# A nanobody against a hydrophobic patch on a moth lipid-recognition protein

A lone phenylalanine stands out among the valines, leucines, isoleucines and prolines of one surface of the MD-2-related lipid-recognition domain-containing protein from *Arctia plantaginis*. This patch of strands and loops was the target of a nanobody design.

Target sequence: MLRLVLLLAVFSLVKAQTTNVEQCVIHQGALPVNTYVEGCLNPPCFVEPGGDAVLHLIFNAPHLITSMETLVTVEVPGLGVLQFPLEEYAVTCNFLTNSYCPILPGEVLQYSLRLNIPAIISSITVMIEFYVVDEHKNTVMCLRVPVTVP

Starting nanobody: QVQLVETGGGLVQTGGSLRLSCKASGRTSWIDAVGWFRQAPGKERDFVAKINWADGDPTYADSVKGRFTISRDNASNMVYLLMNNLKPEDTAVYYCAALDFFLLLISGLEVFDYWGQGTQVTVSS

Predicted starting complex, target first:
Amino acid sequence: MLRLVLLLAVFSLVKAQTTNVEQCVIHQGALPVNTYVEGCLNPPCFVEPGGDAVLHLIFNAPHLITSMETLVTVEVPGLGVLQFPLEEYAVTCNFLTNSYCPILPGEVLQYSLRLNIPAIISSITVMIEFYVVDEHKNTVMCLRVPVTVP
Amino acid sequence: QVQLVETGGGLVQTGGSLRLSCKASGRTSWIDAVGWFRQAPGKERDFVAKINWADGDPTYADSVKGRFTISRDNASNMVYLLMNNLKPEDTAVYYCAALDFFLLLISGLEVFDYWGQGTQVTVSS
């Protein structure tokens, strides 16, 4: 009895480390094994003006990958679809926490990214598609999540 | 906080070619797009071309499609406008301009926020 209750409590704590993200609509690709946006369980995910958005991913390498690029599509009500200019943050291999490129087939990759949100951004909700492509432009993973900056 | 400097203008014959350069400096990390505009004497400023910073996707005015090519060198923060088959009607001051991603997001308007001083292009007949 007590051991079963402790296991259920521990299992509940592990679930608190997962953000309920959606399958991509604009782009194609499988969901990561796990997505965690810090401070966010059930979207929309809230990020304060001037604060940081912090993303943790677990995803599988379906084949040998020599390089990867991270891409972010922002769907803005009334404005349309924009591409966020990640620049150096687009080099996916530099943000792996448990491996480095080249990646062997079947590796389970851990990825983390921290982006500061400029303080002038507020009172907006956008739909984010965050995805990774390999050196052949094949999608490795894709996730969709609404984000609000109050 | 973005500074833009155009170079490469000059005098060229009809049918000739010229390459304009734009050096972006300052806070360039969140540029959404860089564009070229032109203004002939007594005329309003016209769009020529732009390039999206994230994916390098170009957009051209109809009057320059097939003749002008916009490109970016990520390593040097340079944007180029290669102008081929130049015509007298291409004579103008050419301006480089930058669109900030977050200012676009706030305003909802595609208004270029940063401008260079311009470079003169003269196409003689």

Both chains are numbered sequentially, without an antibody numbering scheme. All structures and all changes in binding were computed, and none was checked by experiment. Each mutant was made from the current lead, the best design up to that point, and compared with it.

## CDR3 and the hydrophobic patch

In the starting model, CDR3 spread Phe101, Phe102, Leu104, Leu105 and Ile106 across the patch. Trp30 of CDR1 lay against target Phe84, the lone aromatic residue, while Trp53 and Arg72 made polar contacts with target Glu87.

The first mutation, F102L, replaced a ring that touched target Phe84, Pro118 and Ile121. It was predicted to be tolerated, and the lead was unchanged. Leucine lost Phe84 but kept the other partners and reached Ile120, while neighboring contacts shifted. An aliphatic side chain could apparently cover this nonpolar loop about as well as a ring.

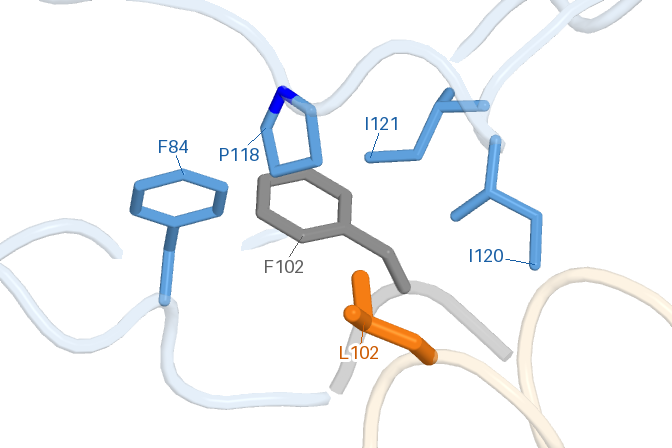
F102L is shown near target Phe84, Pro118, Ile120 and Ile121, with the old side chain gray, the new one orange and target residues blue. Only one of the repeated predictions is pictured each time, with dashes for its possible hydrogen bonds; a bond that most other predictions lack is treated as absent in the text.

The next mutant combined S29Y, L104F and L105F. Ser29 had grazed target Pro85 and Glu87, Leu104 had rested on Leu79 and Leu82, and Leu105 on Val76 and Ile124. The combination was predicted to be severely damaging. No reliable binding mode emerged, so crowding by the three larger side chains was only a possible explanation.

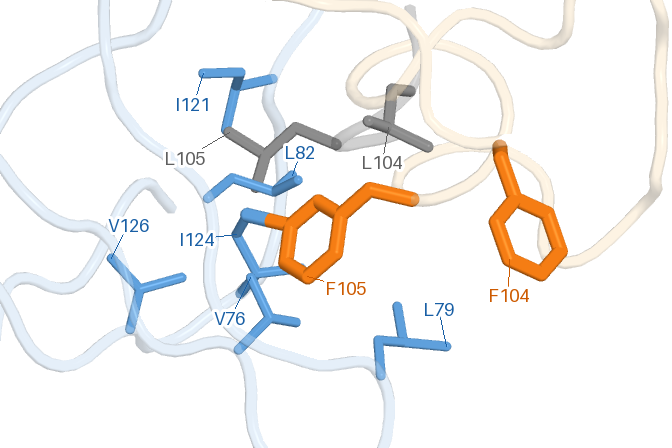
L104F and L105F are shown with target Val76, Leu79, Leu82 and Ile124.

W30I, F101Y and I106F altered residues that touched, respectively, target Phe84 and Pro118; Val74, Leu82, Phe84 and Pro85; and Ile120 and Ile121. Modelling predicted heavy damage and could not place the nanobody with confidence. Losing the broad indole, bringing a hydroxyl to a greasy surface or enlarging position 106 could each have contributed.

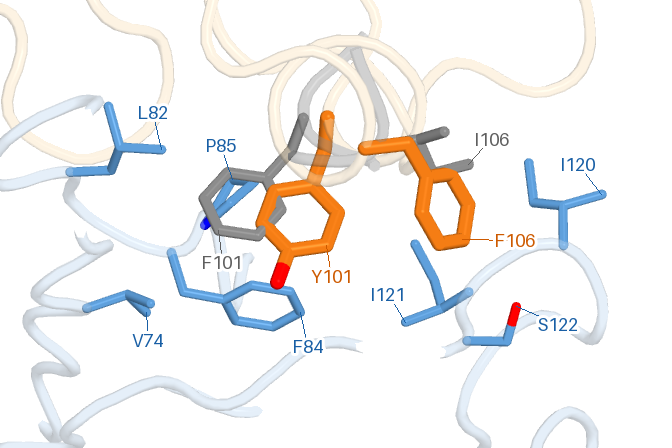
F101Y and I106F, laid onto the earlier design's pose, are shown with target Leu82, Phe84, Ile120 and Ile121.

Another mutant carried W30L, A54E, F101I and F102I. It replaced three aromatic residues around target Phe84, along with Ala54, which touched target Gln83. These mutations were also predicted to be very damaging, and the complex was too uncertain to interpret. Removing so much flat surface at once may have been costly, although the added charge was another suspect.

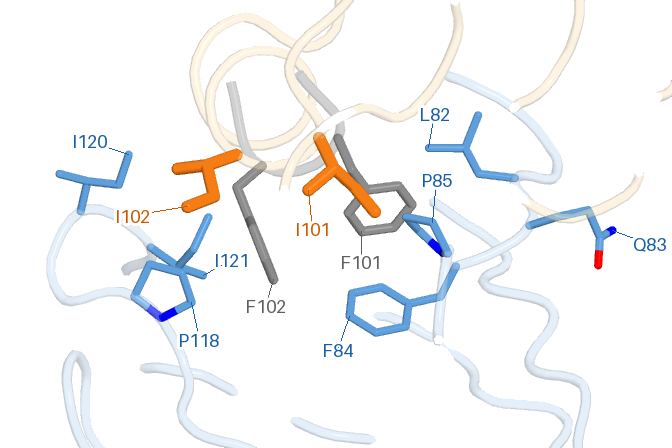
F101I and F102I, laid onto the earlier design's pose, are shown with target Leu82, Phe84, Pro118 and Ile121.

A54N and D55S, at CDR2 positions bordering target Gln83, were then combined with F102L and I106L, at positions facing the target's Pro118–Ile121 loop. The predicted effect was damaging, again without a dependable pose. Since F102L had been tolerated alone, the cost probably involved the other mutations or their combination with it.

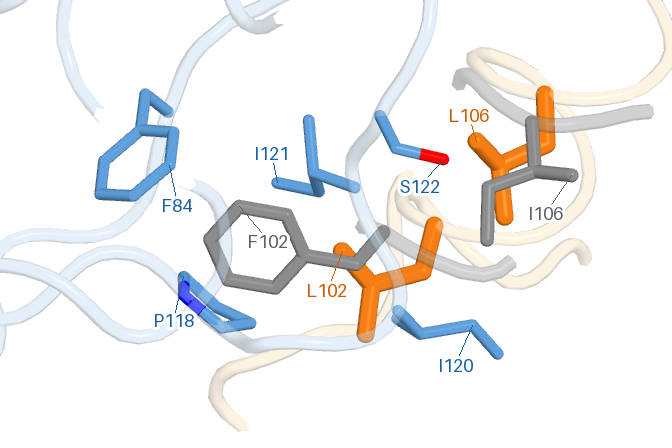
F102L and I106L are shown with target Phe84, Pro118, Ile120 and Ile121.

## The strand around Leu82 and its surroundings

D32Y changed a CDR1 aspartate that only brushed target Gln83. This single mutation was predicted to be highly advantageous, and the mutant became the current lead. Tyr32 settled against target Leu82, and Trp53 gained packing with target Glu87. A carboxylate is costly to shield from water beside a hydrophobic strand, whereas a tyrosine ring can cover a leucine and still offer a polar tip. That exchange probably explained the gain.

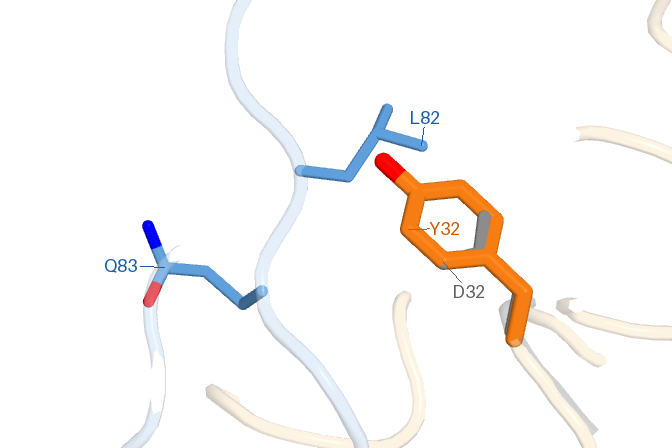
D32Y is shown beside target Leu82 and Gln83.

The following mutant carried R27N, I31F, L105I and G108I. Arg27 had no steady partner, Ile31 and Gly108 lightly touched target Pro85 and Leu79, respectively, and Leu105 contacted Val76 and Ile124. The set was predicted to be tolerated and was not retained. Ile105 kept the leucine's partners and added Ile121, Ile108 rested on Leu79, and the CDR1 positions remained peripheral. Extra hydrophobic contact thus did not guarantee a better prediction.

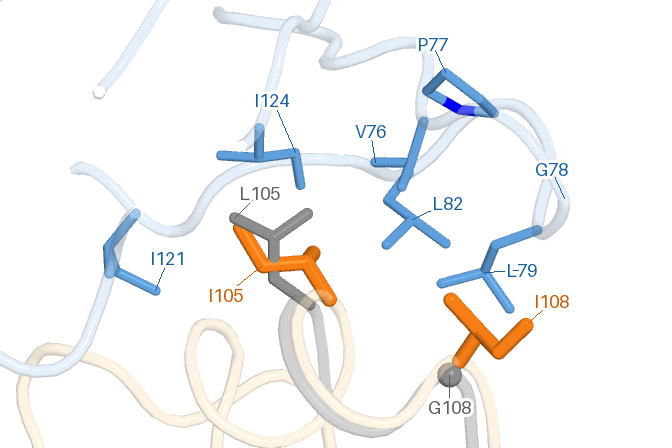
L105I and G108I are shown with target Val76, Leu79, Ile121 and Ile124.

A54Q, G108L and L109N came next. In the current lead, Ala54 touched target Gln83 and Pro85, Gly108 skimmed Leu79, and Leu109 made no lasting contact. Together the mutations were predicted to be damaging. Gln54 added a hydrogen bond to target Glu87 and Leu108 met Leu79, but Trp30 moved from Phe84 to Pro118 and Trp53 lost its packing with Glu87. These contacts gave no clear explanation, and Asn109 might instead have affected the shape of CDR3.

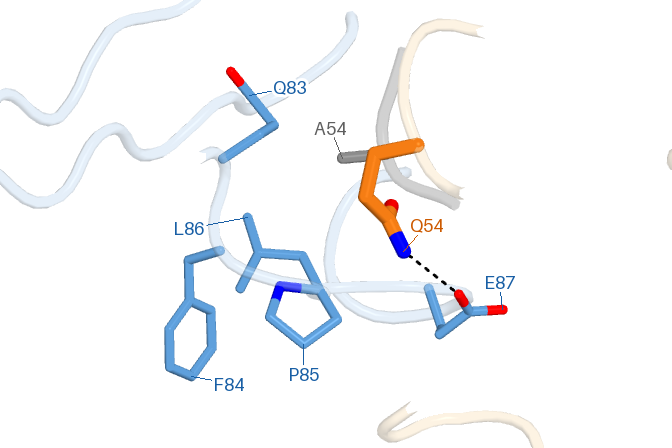
A54Q is shown with target Gln83, Pro85 and Glu87.

A54Q and G108L were also tested with L99I and I106A. Leu99 had no steady target contact, while Ile106 lay against target Ile120 and Ile121. This combination was predicted to be advantageous, and all four mutations entered the current lead. Gln54 touched target Gln83, Ala106 kept only Ile120, and Leu108 lay loosely near Val76, Leu79 and Ile124. Ser29 and Trp30 gained hydrogen bonds to target Glu87, although Trp30 again left Phe84. Because the preceding mutant shared A54Q and G108L, the difference lay in adding L99I and I106A, keeping Leu109, or both. A smaller residue at 106 may have let CDR3 seat differently.

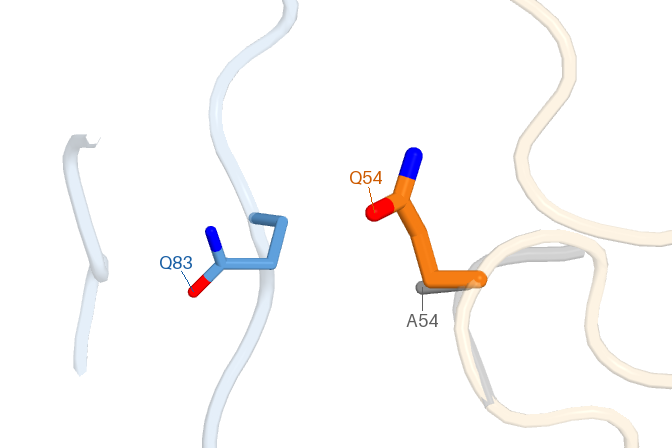
A54Q is shown beside target Gln83, with the old binder laid onto the new pose.

## The Glu87 rim and the adjoining nonpolar surface

S29P removed a serine now hydrogen-bonded to target Glu87. It was accompanied by L104F and L105F, at leucines covering target Leu79 and the Val76, Ile121 and Ile124 cluster, respectively. The prediction was strongly damaging. Pro29 only grazed Pro85 and Glu87, Phe104 stayed on Leu79, and Phe105 traded Val76 for Val74 and Leu82. The phenylalanine pair had now appeared in two poor mutants, suggesting a mismatch in shape, but position 29 had changed both times as well.

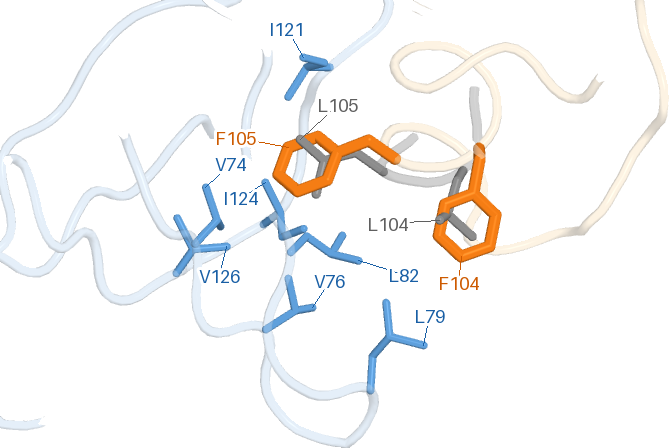
L104F and L105F are shown with target Val74, Val76, Leu79, Leu82, Ile121 and Ile124.

Y32R, F102Y and L104Y replaced the residues covering, in turn, target Leu82; Phe84, Pro85 and Pro118; and Leu79. Severe damage was predicted, and no trustworthy complex was obtained. All three mutations brought more polarity to nonpolar partners, and Y32R returned a charge to the position where replacing aspartate had helped so much.

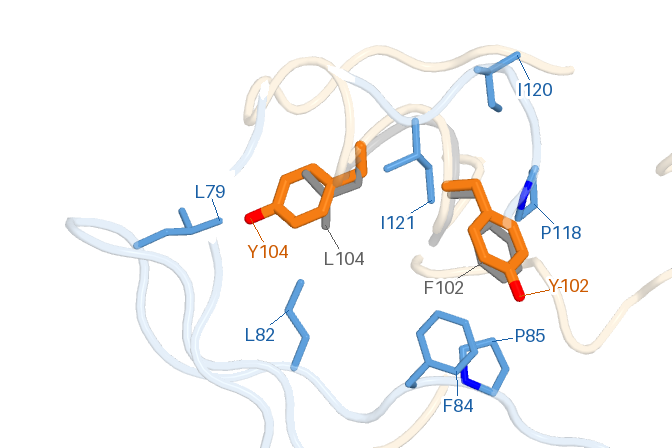
F102Y and L104Y are shown with target Leu79, Phe84, Pro85 and Pro118.

S29A alone removed the hydroxyl that bonded to target Glu87. The mutation was predicted to be tolerated, leaving the lead in place. Ala29 still touched the glutamate. The hydrogen bond was evidently worth little, perhaps because water could satisfy the same groups at the rim.

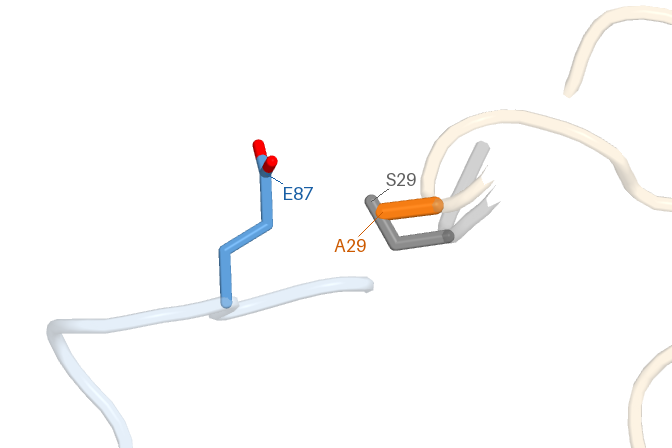
S29A is shown beside target Glu87.

S29N, F101L, L105D and L108K were then introduced together. Ser29 bonded to target Glu87, Phe101 lay along Leu82 through Pro85, Leu105 covered Val76, Ile121 and Ile124, and Leu108 sat loosely nearby. This mutant was predicted to be badly damaged, with no credible pose. Placing charges against the aliphatic cluster, especially Asp105, was a plausible cause, though it was not isolated.

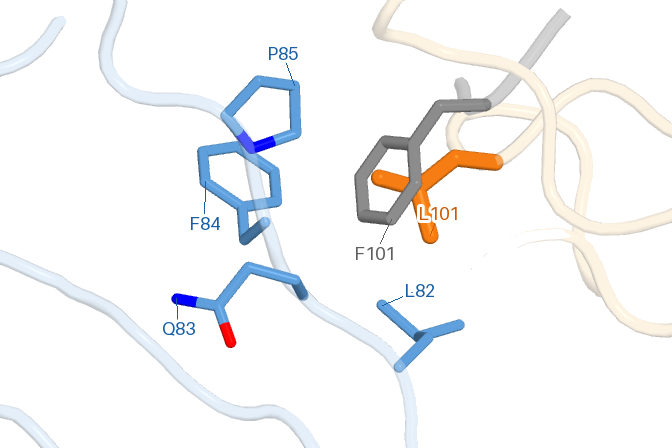
F101L is shown with target Leu82, Gln83, Phe84 and Pro85.

R27K changed an arginine that, in the current lead, formed a salt bridge with target Glu87. It was predicted to be tolerated and was not carried forward. Lys27 kept the positive charge but only just reached the glutamate, suggesting that this close pairing was also dispensable.

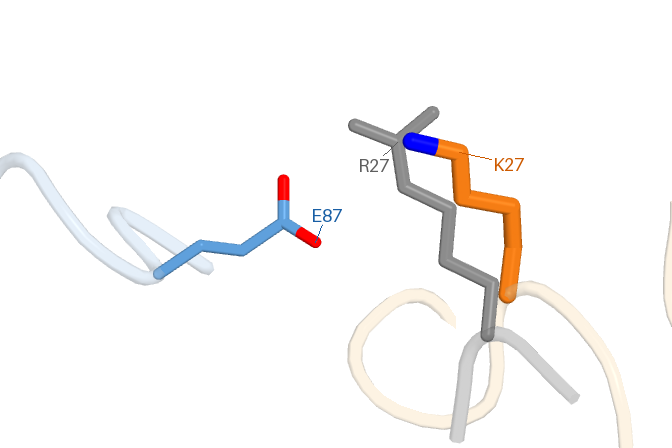
R27K is shown beside target Glu87.

S29A, Q54A and F101G shortened three side chains: the serine bonded to target Glu87, the glutamine against Gln83, and the phenylalanine along Leu82 through Pro85. The combination was predicted to be advantageous and became the current lead. Gly101 kept only slight contact with target Leu82, Ala29 met Pro85, and Ala54 moved onto Val81 and Leu82. Tyr32 gained a hydrogen bond to the backbone of target Gly80. Trp30 returned to Phe84 as Phe102 left it, and both Arg27 and Trp30 gave up their bonds to Glu87. Removing bulk may have let the nanobody settle closer to the strand. S29A had been neutral alone, but the contributions of Q54A and F101G could not be separated.

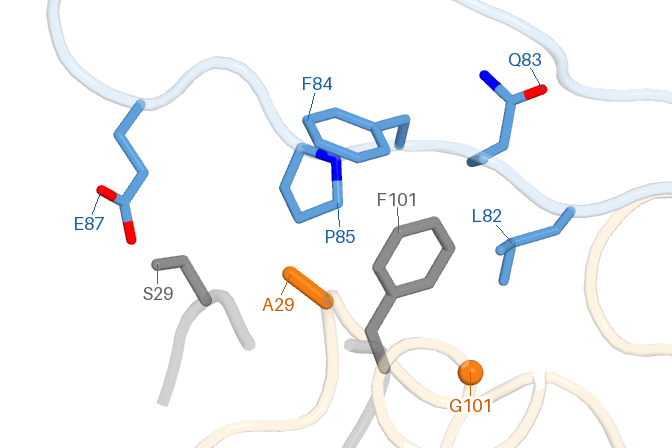
F101G and S29A are shown with target Leu82, Phe84, Pro85 and Glu87.

## The assembled interface

That mutant was the best design overall. It had a confidently modelled interface and was predicted to bind far better than the starting nanobody. It carried S29A, D32Y, L99I, F101G, I106A and G108L, with position 54 restored to alanine.

Final nanobody: QVQLVETGGGLVQTGGSLRLSCKASGRTAWIYAVGWFRQAPGKERDFVAKINWADGDPTYADSVKGRFTISRDNASNMVYLLMNNLKPEDTAVYYCAAIDGFLLLASLLEVFDYWGQGTQVTVSS

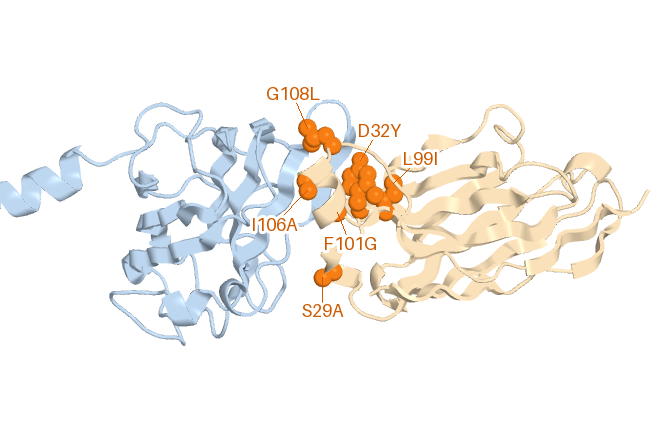
The final complex is shown with the target pale blue, the binder pale orange and side chains that differ from the start as orange spheres.

The predictions favored broad hydrophobic coverage with a few hydrogen bonds to the target backbone. Tyrosine at binder position 32 had the clearest support, covering target Gly80 through Leu82 and bonding to Gly80, while binder Asn52 bonded to Val81. Trp30 covered target Phe84 and Pro85. In CDR3, position 102 accepted phenylalanine or, in the starting design, leucine against the target's Pro118 loop. Aliphatic residues at 104, 105 and 108 suited target Leu79, Leu82, Ile121 and Ile124, and the best design had small residues at 29, 54, 101 and 106.

The predictions disfavored mutants with charges facing the nonpolar patch, paired phenylalanines at 104 and 105, or several aromatics around target Phe84 replaced together, although each of these lessons came from combined mutations. Polar bonds to target Glu87 appeared optional, and the models favored a close fit to the hydrophobic strand and neighboring loops over preserving them.